Designing a minibinder for an Enterococcaceae post-transcriptional regulator

The starting design is a 91-residue minibinder that lays its second and third helices against the target, a post-transcriptional regulator from Enterococcaceae.

Target sequence: MTWLQRLYLKRELREKCQSFHRLGYVAVDEKELWNYLATYRWKHHPISSLKARKEDISQIKPNDFFDYEQLIAQTTNFSFQNRQDIEDLL

Starting design: SLFELAVIKEAAKKLRGLIDAFVKKVKKEKLSPKEIKAAADETFEKMLDVYRKGKAKIKSPANKEMHKESFLDIAMDFAPIVVDLVDEAAN

Structure prediction before any mutation:
Amino acid sequence: MTWLQRLYLKRELREKCQSFHRLGYVAVDEKELWNYLATYRWKHHPISSLKARKEDISQIKPNDFFDYEQLIAQTTNFSFQNRQDIEDLL
Amino acid sequence: SLFELAVIKEAAKKLRGLIDAFVKKVKKEKLSPKEIKAAADETFEKMLDVYRKGKAKIKSPANKEMHKESFLDIAMDFAPIVVDLVDEAAN
């Protein structure tokens, strides 16, 4: 049922990504935001409800994401590729 | 081409029909949360089949992209319907 979570949250991710773009952070995409949520934010602060996850996405601030990006850049020299996007099915 | 646009439009109609049939089944059969999730999985698989059959008829890259965005818009409408029906059945 992973397709349900991805589709339920997809519009919120698109809107958050667009809000970052309006603030000048044009390199941020939905895939990077999803990786941040799934592998870091919701791993350290678990939220199981889809409705609560949707609200949590709306609360992401640029510093939250860029502190994570800075941390990964300092602690790893490789990128992890993950096929968890609906686009992979299309 | 007018043919490829018709393919996109017909696929969208079939996708909406699948969602309507799903909603009717959930309400008529008074499905439990687990049964709703299973029916949603089946409906999503059928939606993917409709999408893929339409894609196979489209050669224009622009029309392939339009077809994909049409599917995504409809699928993003489907997801809240599933969540709301599961929540209703659980209360």

Nonpolar binder side chains cover the target's Trp3, Leu4, Leu7 and Tyr8, along with Leu89 and Leu90 at the end of its chain. Around them, the binder forms salt bridges with the target's Arg11, Arg14, Lys51 and Glu87.

All structures and outcomes here are computed, not measured. Each variant is made from and compared with the working design, the best so far, and only improvements are carried forward.

1. Q: Does D73N raise predicted binding? A: It doesn't; it lowers it sharply. The binder's Asp73 hydrogen-bonds through its backbone to target Arg11, and with Asn the binder has no reliable placement. Asn has the same backbone, so that bond doesn't explain the drop, though losing negative charge near an arginine might.

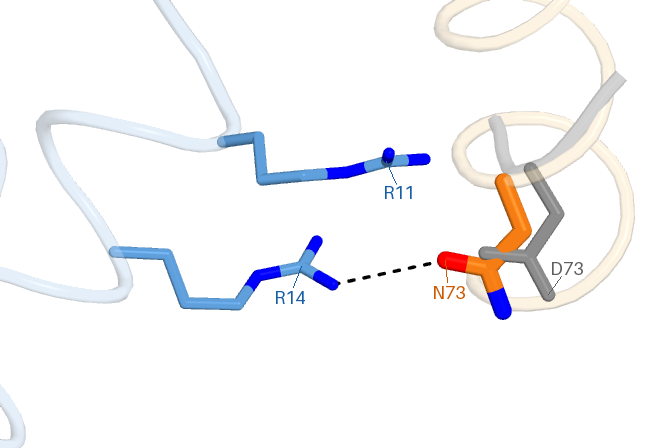
D73N beside target Arg11 and Arg14, with the old side chain gray, the new one orange and target residues blue. Each close-up shows one of several predicted models, with close polar atoms joined by dashes; a bond that most other predictions lack is treated as absent in the text.

2. Q: True or false: Y51H with D87E would favor binding. A: True, as modelled, and both enter the working design. Binder His51 rests on target Leu90 as Tyr did, and binder Glu87 keeps the salt bridge to target Lys51. A new hydrogen bond from binder Lys55 to the backbone of target Leu90 may help, but neither substitution can be credited alone.

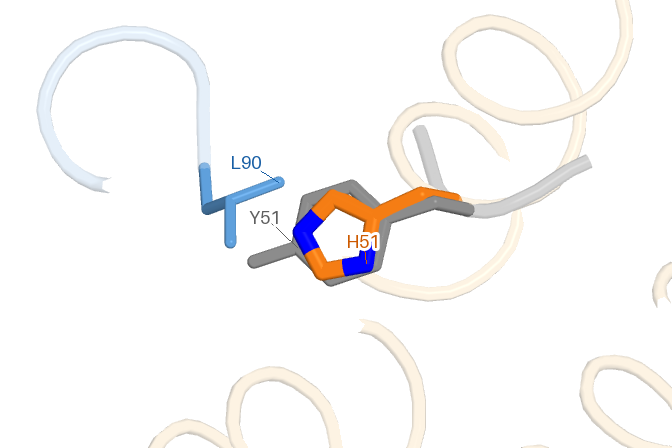
Y51H beside target Leu90.

3. Q: Could L48F with L72Y cost the binder some of its grip? A: Yes, the predicted grip loosens greatly. Binder Phe48 loses leucine's contact with target Leu89, while Tyr72 trades the target's Lys10, Glu87 and Leu90 for Leu7. Polar links to target Arg11, Arg14 and Leu90 also go, suggesting that one or both rings fit poorly.

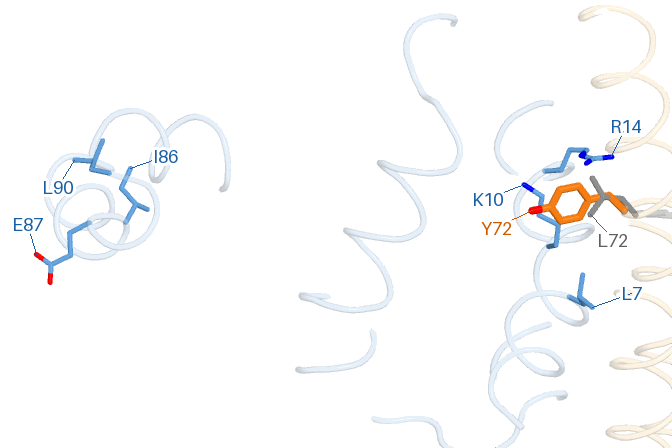
L72Y among target Leu7, Lys10, Glu87 and Leu90.

4. Q: If we make V82W and V83M, do we lose affinity? A: Yes, predicted affinity falls steeply. The larger side chains keep the valines' contacts with target Leu4 and Tyr8 and also reach its Gln5 and Leu50. However, the binder's second helix loses contacts with target Met1 and Trp3, perhaps because the added bulk wedges it away.

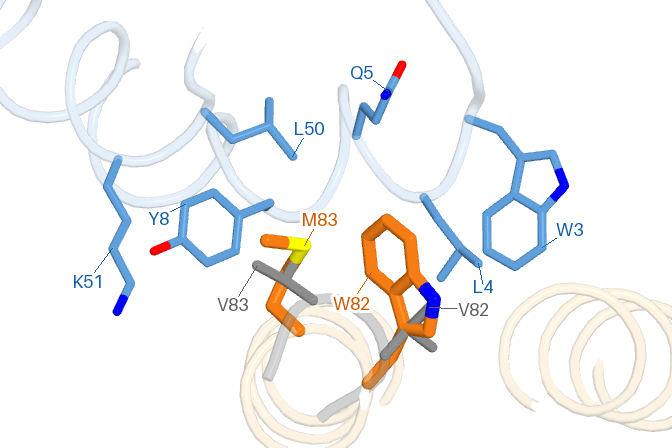
V82W and V83M near target Leu4, Gln5, Tyr8 and Leu50.

5. Q: What happens to affinity when F78L is introduced? A: Computed affinity falls. Binder Leu78 still touches target Trp3, but probably covers its flat indole less well than phenylalanine's ring does. Binder Leu72 also slips off target Glu87.

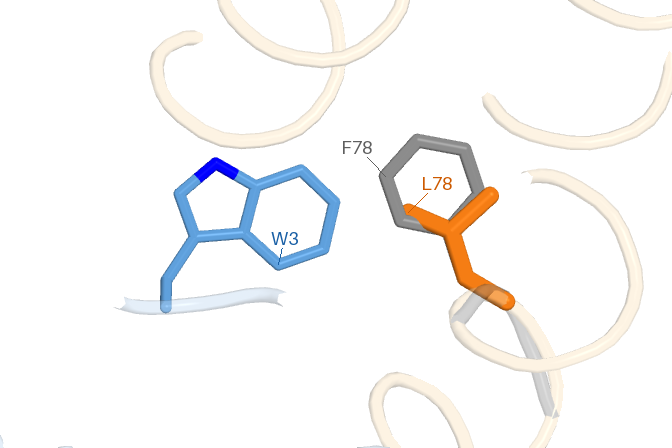
F78L beside target Trp3.

6. Q: How does the F78E variant bind compared with the working design? A: It is predicted to bind more weakly. Binder Glu78 makes no lasting contact with target Trp3, and binder Ala40 leaves that ring too. A carboxylate seems a poor partner for this nonpolar surface, and contacts gained elsewhere do not compensate.

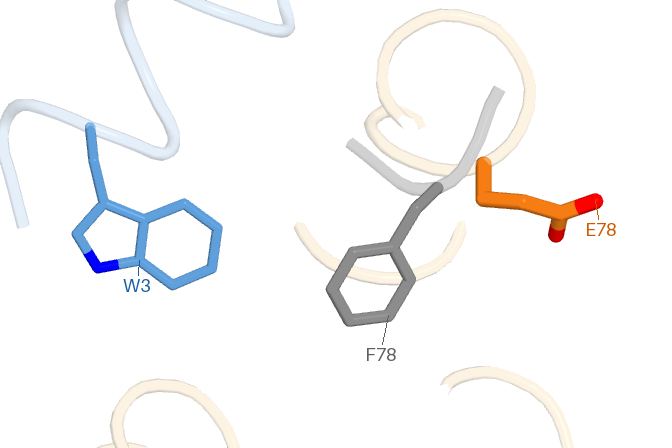
F78E beside target Trp3.

7. Q: Say whether F78I raises binding. A: It doesn't; predicted binding drops sharply. Like Phe, binder Ile78 touches target Trp3, but the binder's Leu72 loses target Glu87 and its Asp73 loses target Arg11. The Leu, Glu and Ile results together suggest a preference for an aromatic ring, although the contacts don't explain why Ile fares worst.

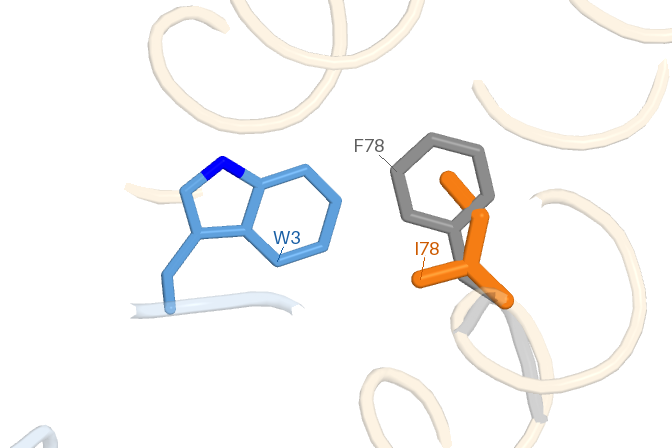
F78I beside target Trp3.

8. Q: True or false: D84Y would favor binding. A: False; it is expected to disfavor binding strongly. The salt bridge from binder Asp84 to target Lys51 disappears, and the binder docks differently, with Tyr84 against target Thr39 and Lys43. The acid may help set the binder's position.

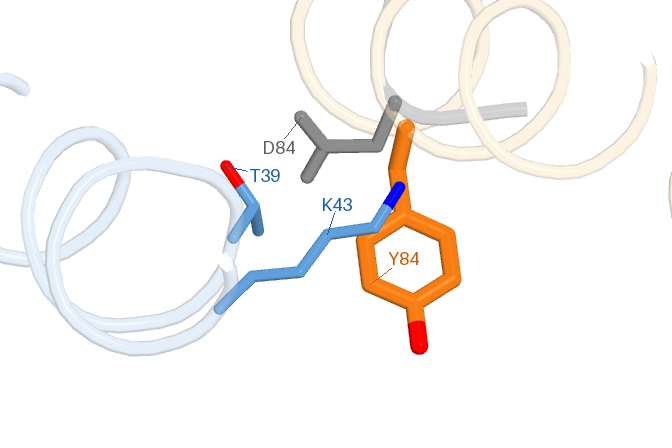
D84Y near target Thr39 and Lys43, with the old binder laid onto the new pose.

9. Q: Could P80E cost the binder some of its grip? A: No, the modelled grip tightens, and P80E joins the working design. Binder Glu80 lies against target Tyr8 as proline did and adds salt bridges to target Arg11 and Lys54. Matching that positive patch probably helps, as may removing a proline from a helix.

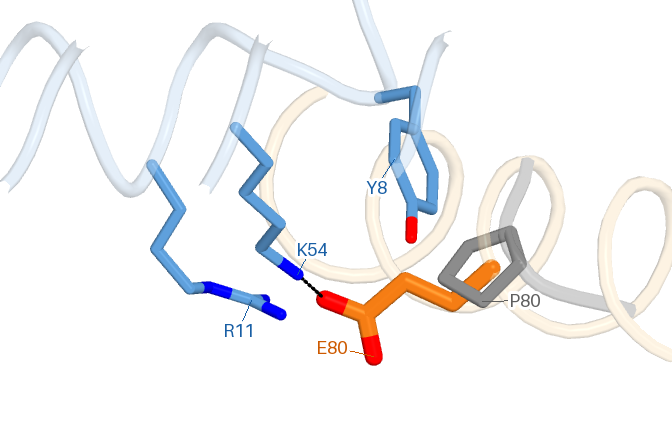
P80E among target Tyr8, Arg11 and Lys54.

10. Q: If we make F44V, do we lose affinity? A: Yes, predicted affinity falls. Binder Phe44 spans target Trp3 and Leu7, whereas Val reaches only Trp3, likely leaving a gap in the nonpolar core. Binder Lys55 also lets go of target Leu90.

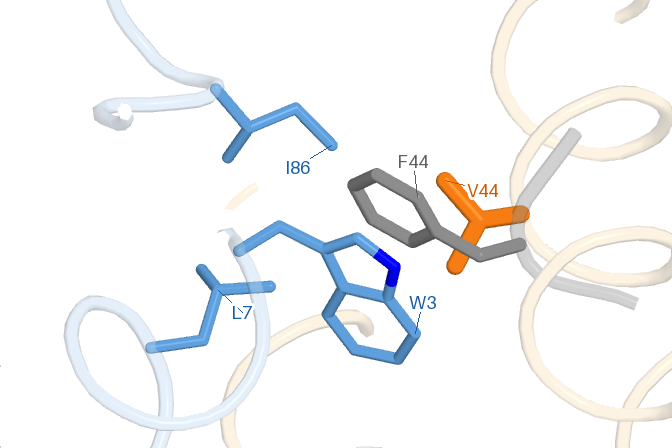
F44V near target Trp3, Leu7 and Ile86.

11. Q: What happens to affinity with F71Y and V83W? A: Modelled affinity falls a long way. Binder Tyr71 stays on target Leu90, and binder Trp83 adds target Leu50 to valine's partners, Leu4 and Tyr8. But binder Asp84 loses its salt bridge to target Lys51. Crowding by tryptophan is plausible, though the new tyrosine hydroxyl could also contribute.

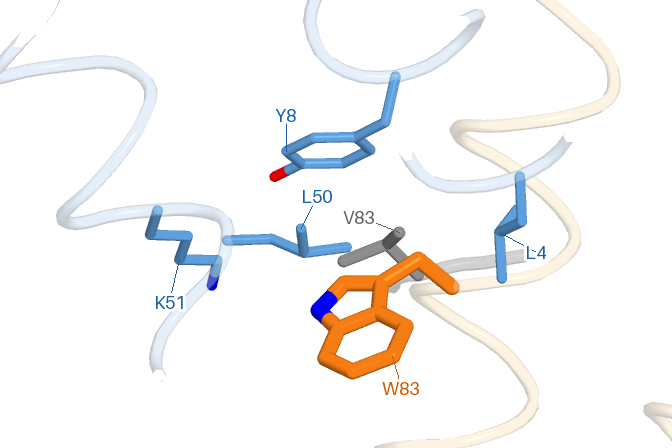
V83W among target Leu4, Tyr8, Leu50 and Lys51.

12. Q: Describe how the variant with E80S and V83I binds. A: It is predicted to bind far more weakly than the working design, with no dependable docking position. Serine cannot form binder Glu80's salt bridges to target Arg11 and Lys54. Yet the earlier proline docks without them, so serine itself, or isoleucine's extra bulk near target Leu4 and Tyr8, may matter too.

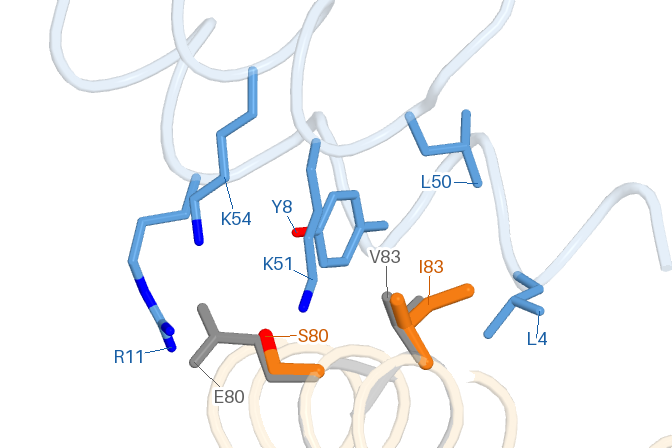
E80S and V83I near target Leu4, Tyr8, Arg11 and Lys54.

13. Q: Does A79E raise binding? A: It doesn't; computed binding is far lower. Binder Ala79 nestles against target Leu7 and Tyr8, and with Glu the binder's placement becomes uncertain. This spot probably has neither room for a long side chain nor a partner for a buried charge.

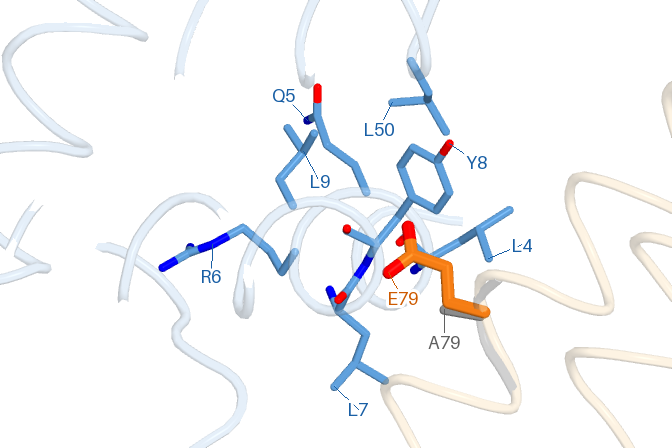
A79E near target Leu4, Leu7 and Tyr8, with the variant laid onto the earlier design's pose.

14. Q: True or false: V50I with E87D would favor binding. A: False; predicted binding is about the same, so neither is kept. Binder position 50 has no consistent target contact as Val or Ile. Binder Asp87 pairs with target Lys51 as Glu does, suggesting that either acid serves.

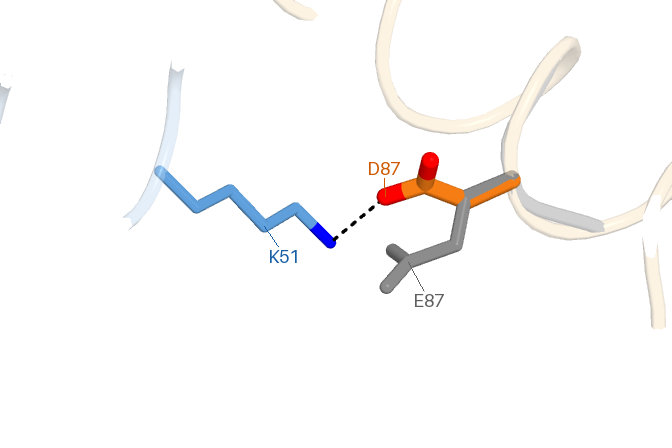
The binder's E87D beside target Lys51.

15. Q: Could H51W with E87W cost the binder some grip? A: Yes, the expected grip loosens. Binder Trp51 sits on target Leu89 instead of Leu90, and binder Trp87 gives up the salt bridge to target Lys51. The binder's Lys55 also loses target Leu90, and its Lys68 loses target Glu87. Added bulk, lost charge or both could be responsible.

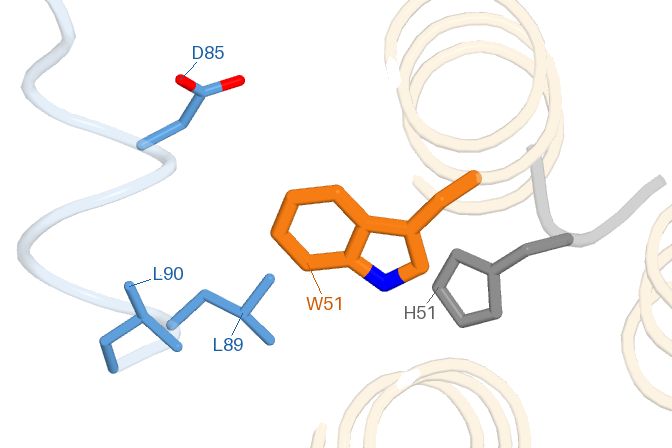
H51W near target Asp85, Leu89 and Leu90.

16. Q: If we make K68T, do we lose affinity? A: No, predicted affinity roughly holds, and the working design keeps Lys68. That lysine pairs with target Glu87 and leans on target Leu90, while Thr merely grazes Leu90. The salt bridge apparently adds little.

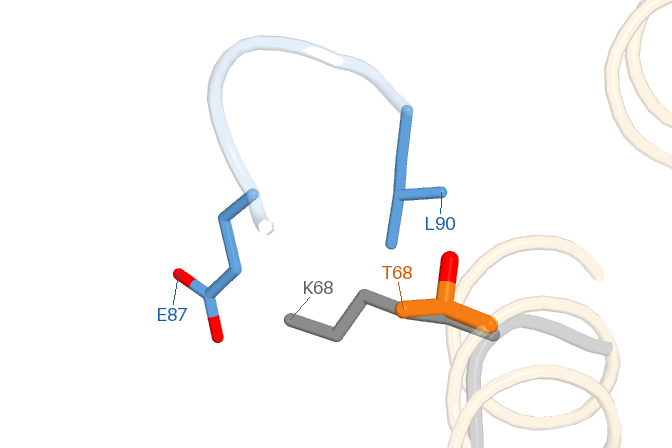
K68T beside target Glu87 and Leu90.

17. Q: What happens to affinity when H51S and L72I are introduced? A: Computed affinity falls. Binder Ser51 no longer reaches target Leu90, and binder Ile72 keeps target Lys10 but loses its Glu87 and Leu90. Binder Lys55 releases Leu90 as well, so uncovering that leucine is a likely cost, though each substitution's share is unknown.

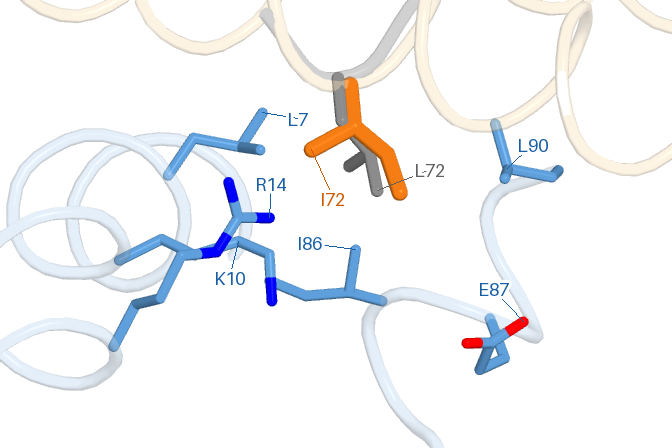
L72I among target Lys10, Glu87 and Leu90.

18. Q: How does the variant with E80D and D84E bind? A: It is predicted to bind about as well as the working design, which stays unchanged. Binder Asp80 keeps the salt bridge to target Arg11 but loses target Tyr8 and Lys54, while binder Glu84 still pairs with target Lys51. For this pair, charge seems to matter more than exact length.

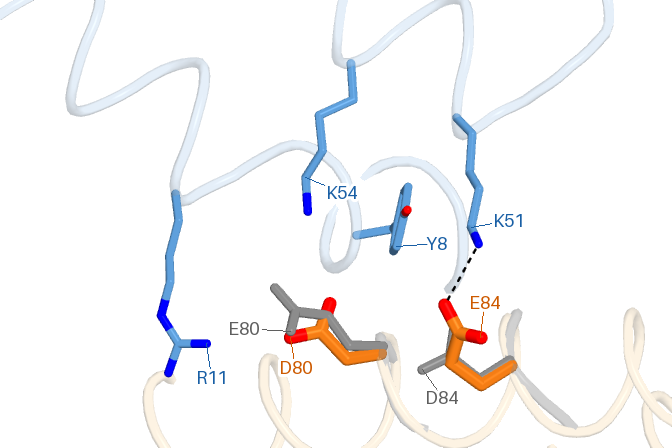
E80D and D84E near target Tyr8, Arg11, Lys51 and Lys54.

The best design carries Y51H, P80E and D87E. Its interface is modelled with confidence, and it is predicted to bind far better than the starting design.

Final design: SLFELAVIKEAAKKLRGLIDAFVKKVKKEKLSPKEIKAAADETFEKMLDVHRKGKAKIKSPANKEMHKESFLDIAMDFAEIVVDLVEEAAN

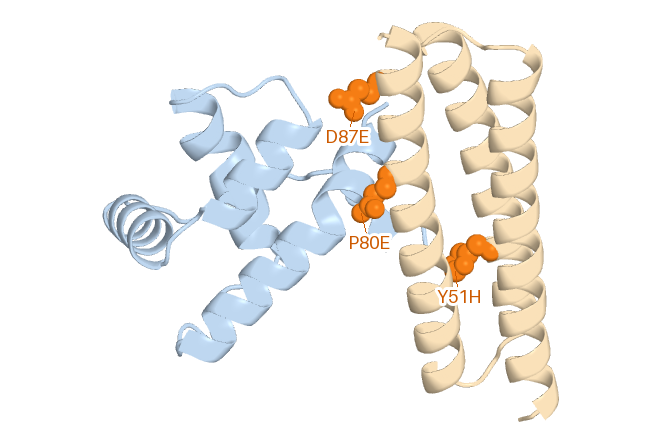
The final complex, with the target pale blue, the binder pale orange and the Y51H, P80E and D87E side chains as orange spheres.

The predictions favor a closely fitted nonpolar core over the target's Trp3, Leu4, Leu7 and Tyr8, with Phe at binder positions 44 and 78, a small Ala at 79 and Val at 82 and 83. They also favor surrounding target Leu90 with the binder's His51, Lys55, Phe71 and Leu72. Facing the target's Arg11, Lys51 and Lys54, they favor Asp at binder position 73 and acids at 80, 84 and 87, where Asp and Glu both serve in the combinations tried.

On the binder, the predictions argue against removing the rings at 44 or 78, putting Glu at 79, or neutralizing 73 or 84. Larger side chains at 48, 51, 72, 82 and 83 also look risky, though that evidence comes only from paired substitutions.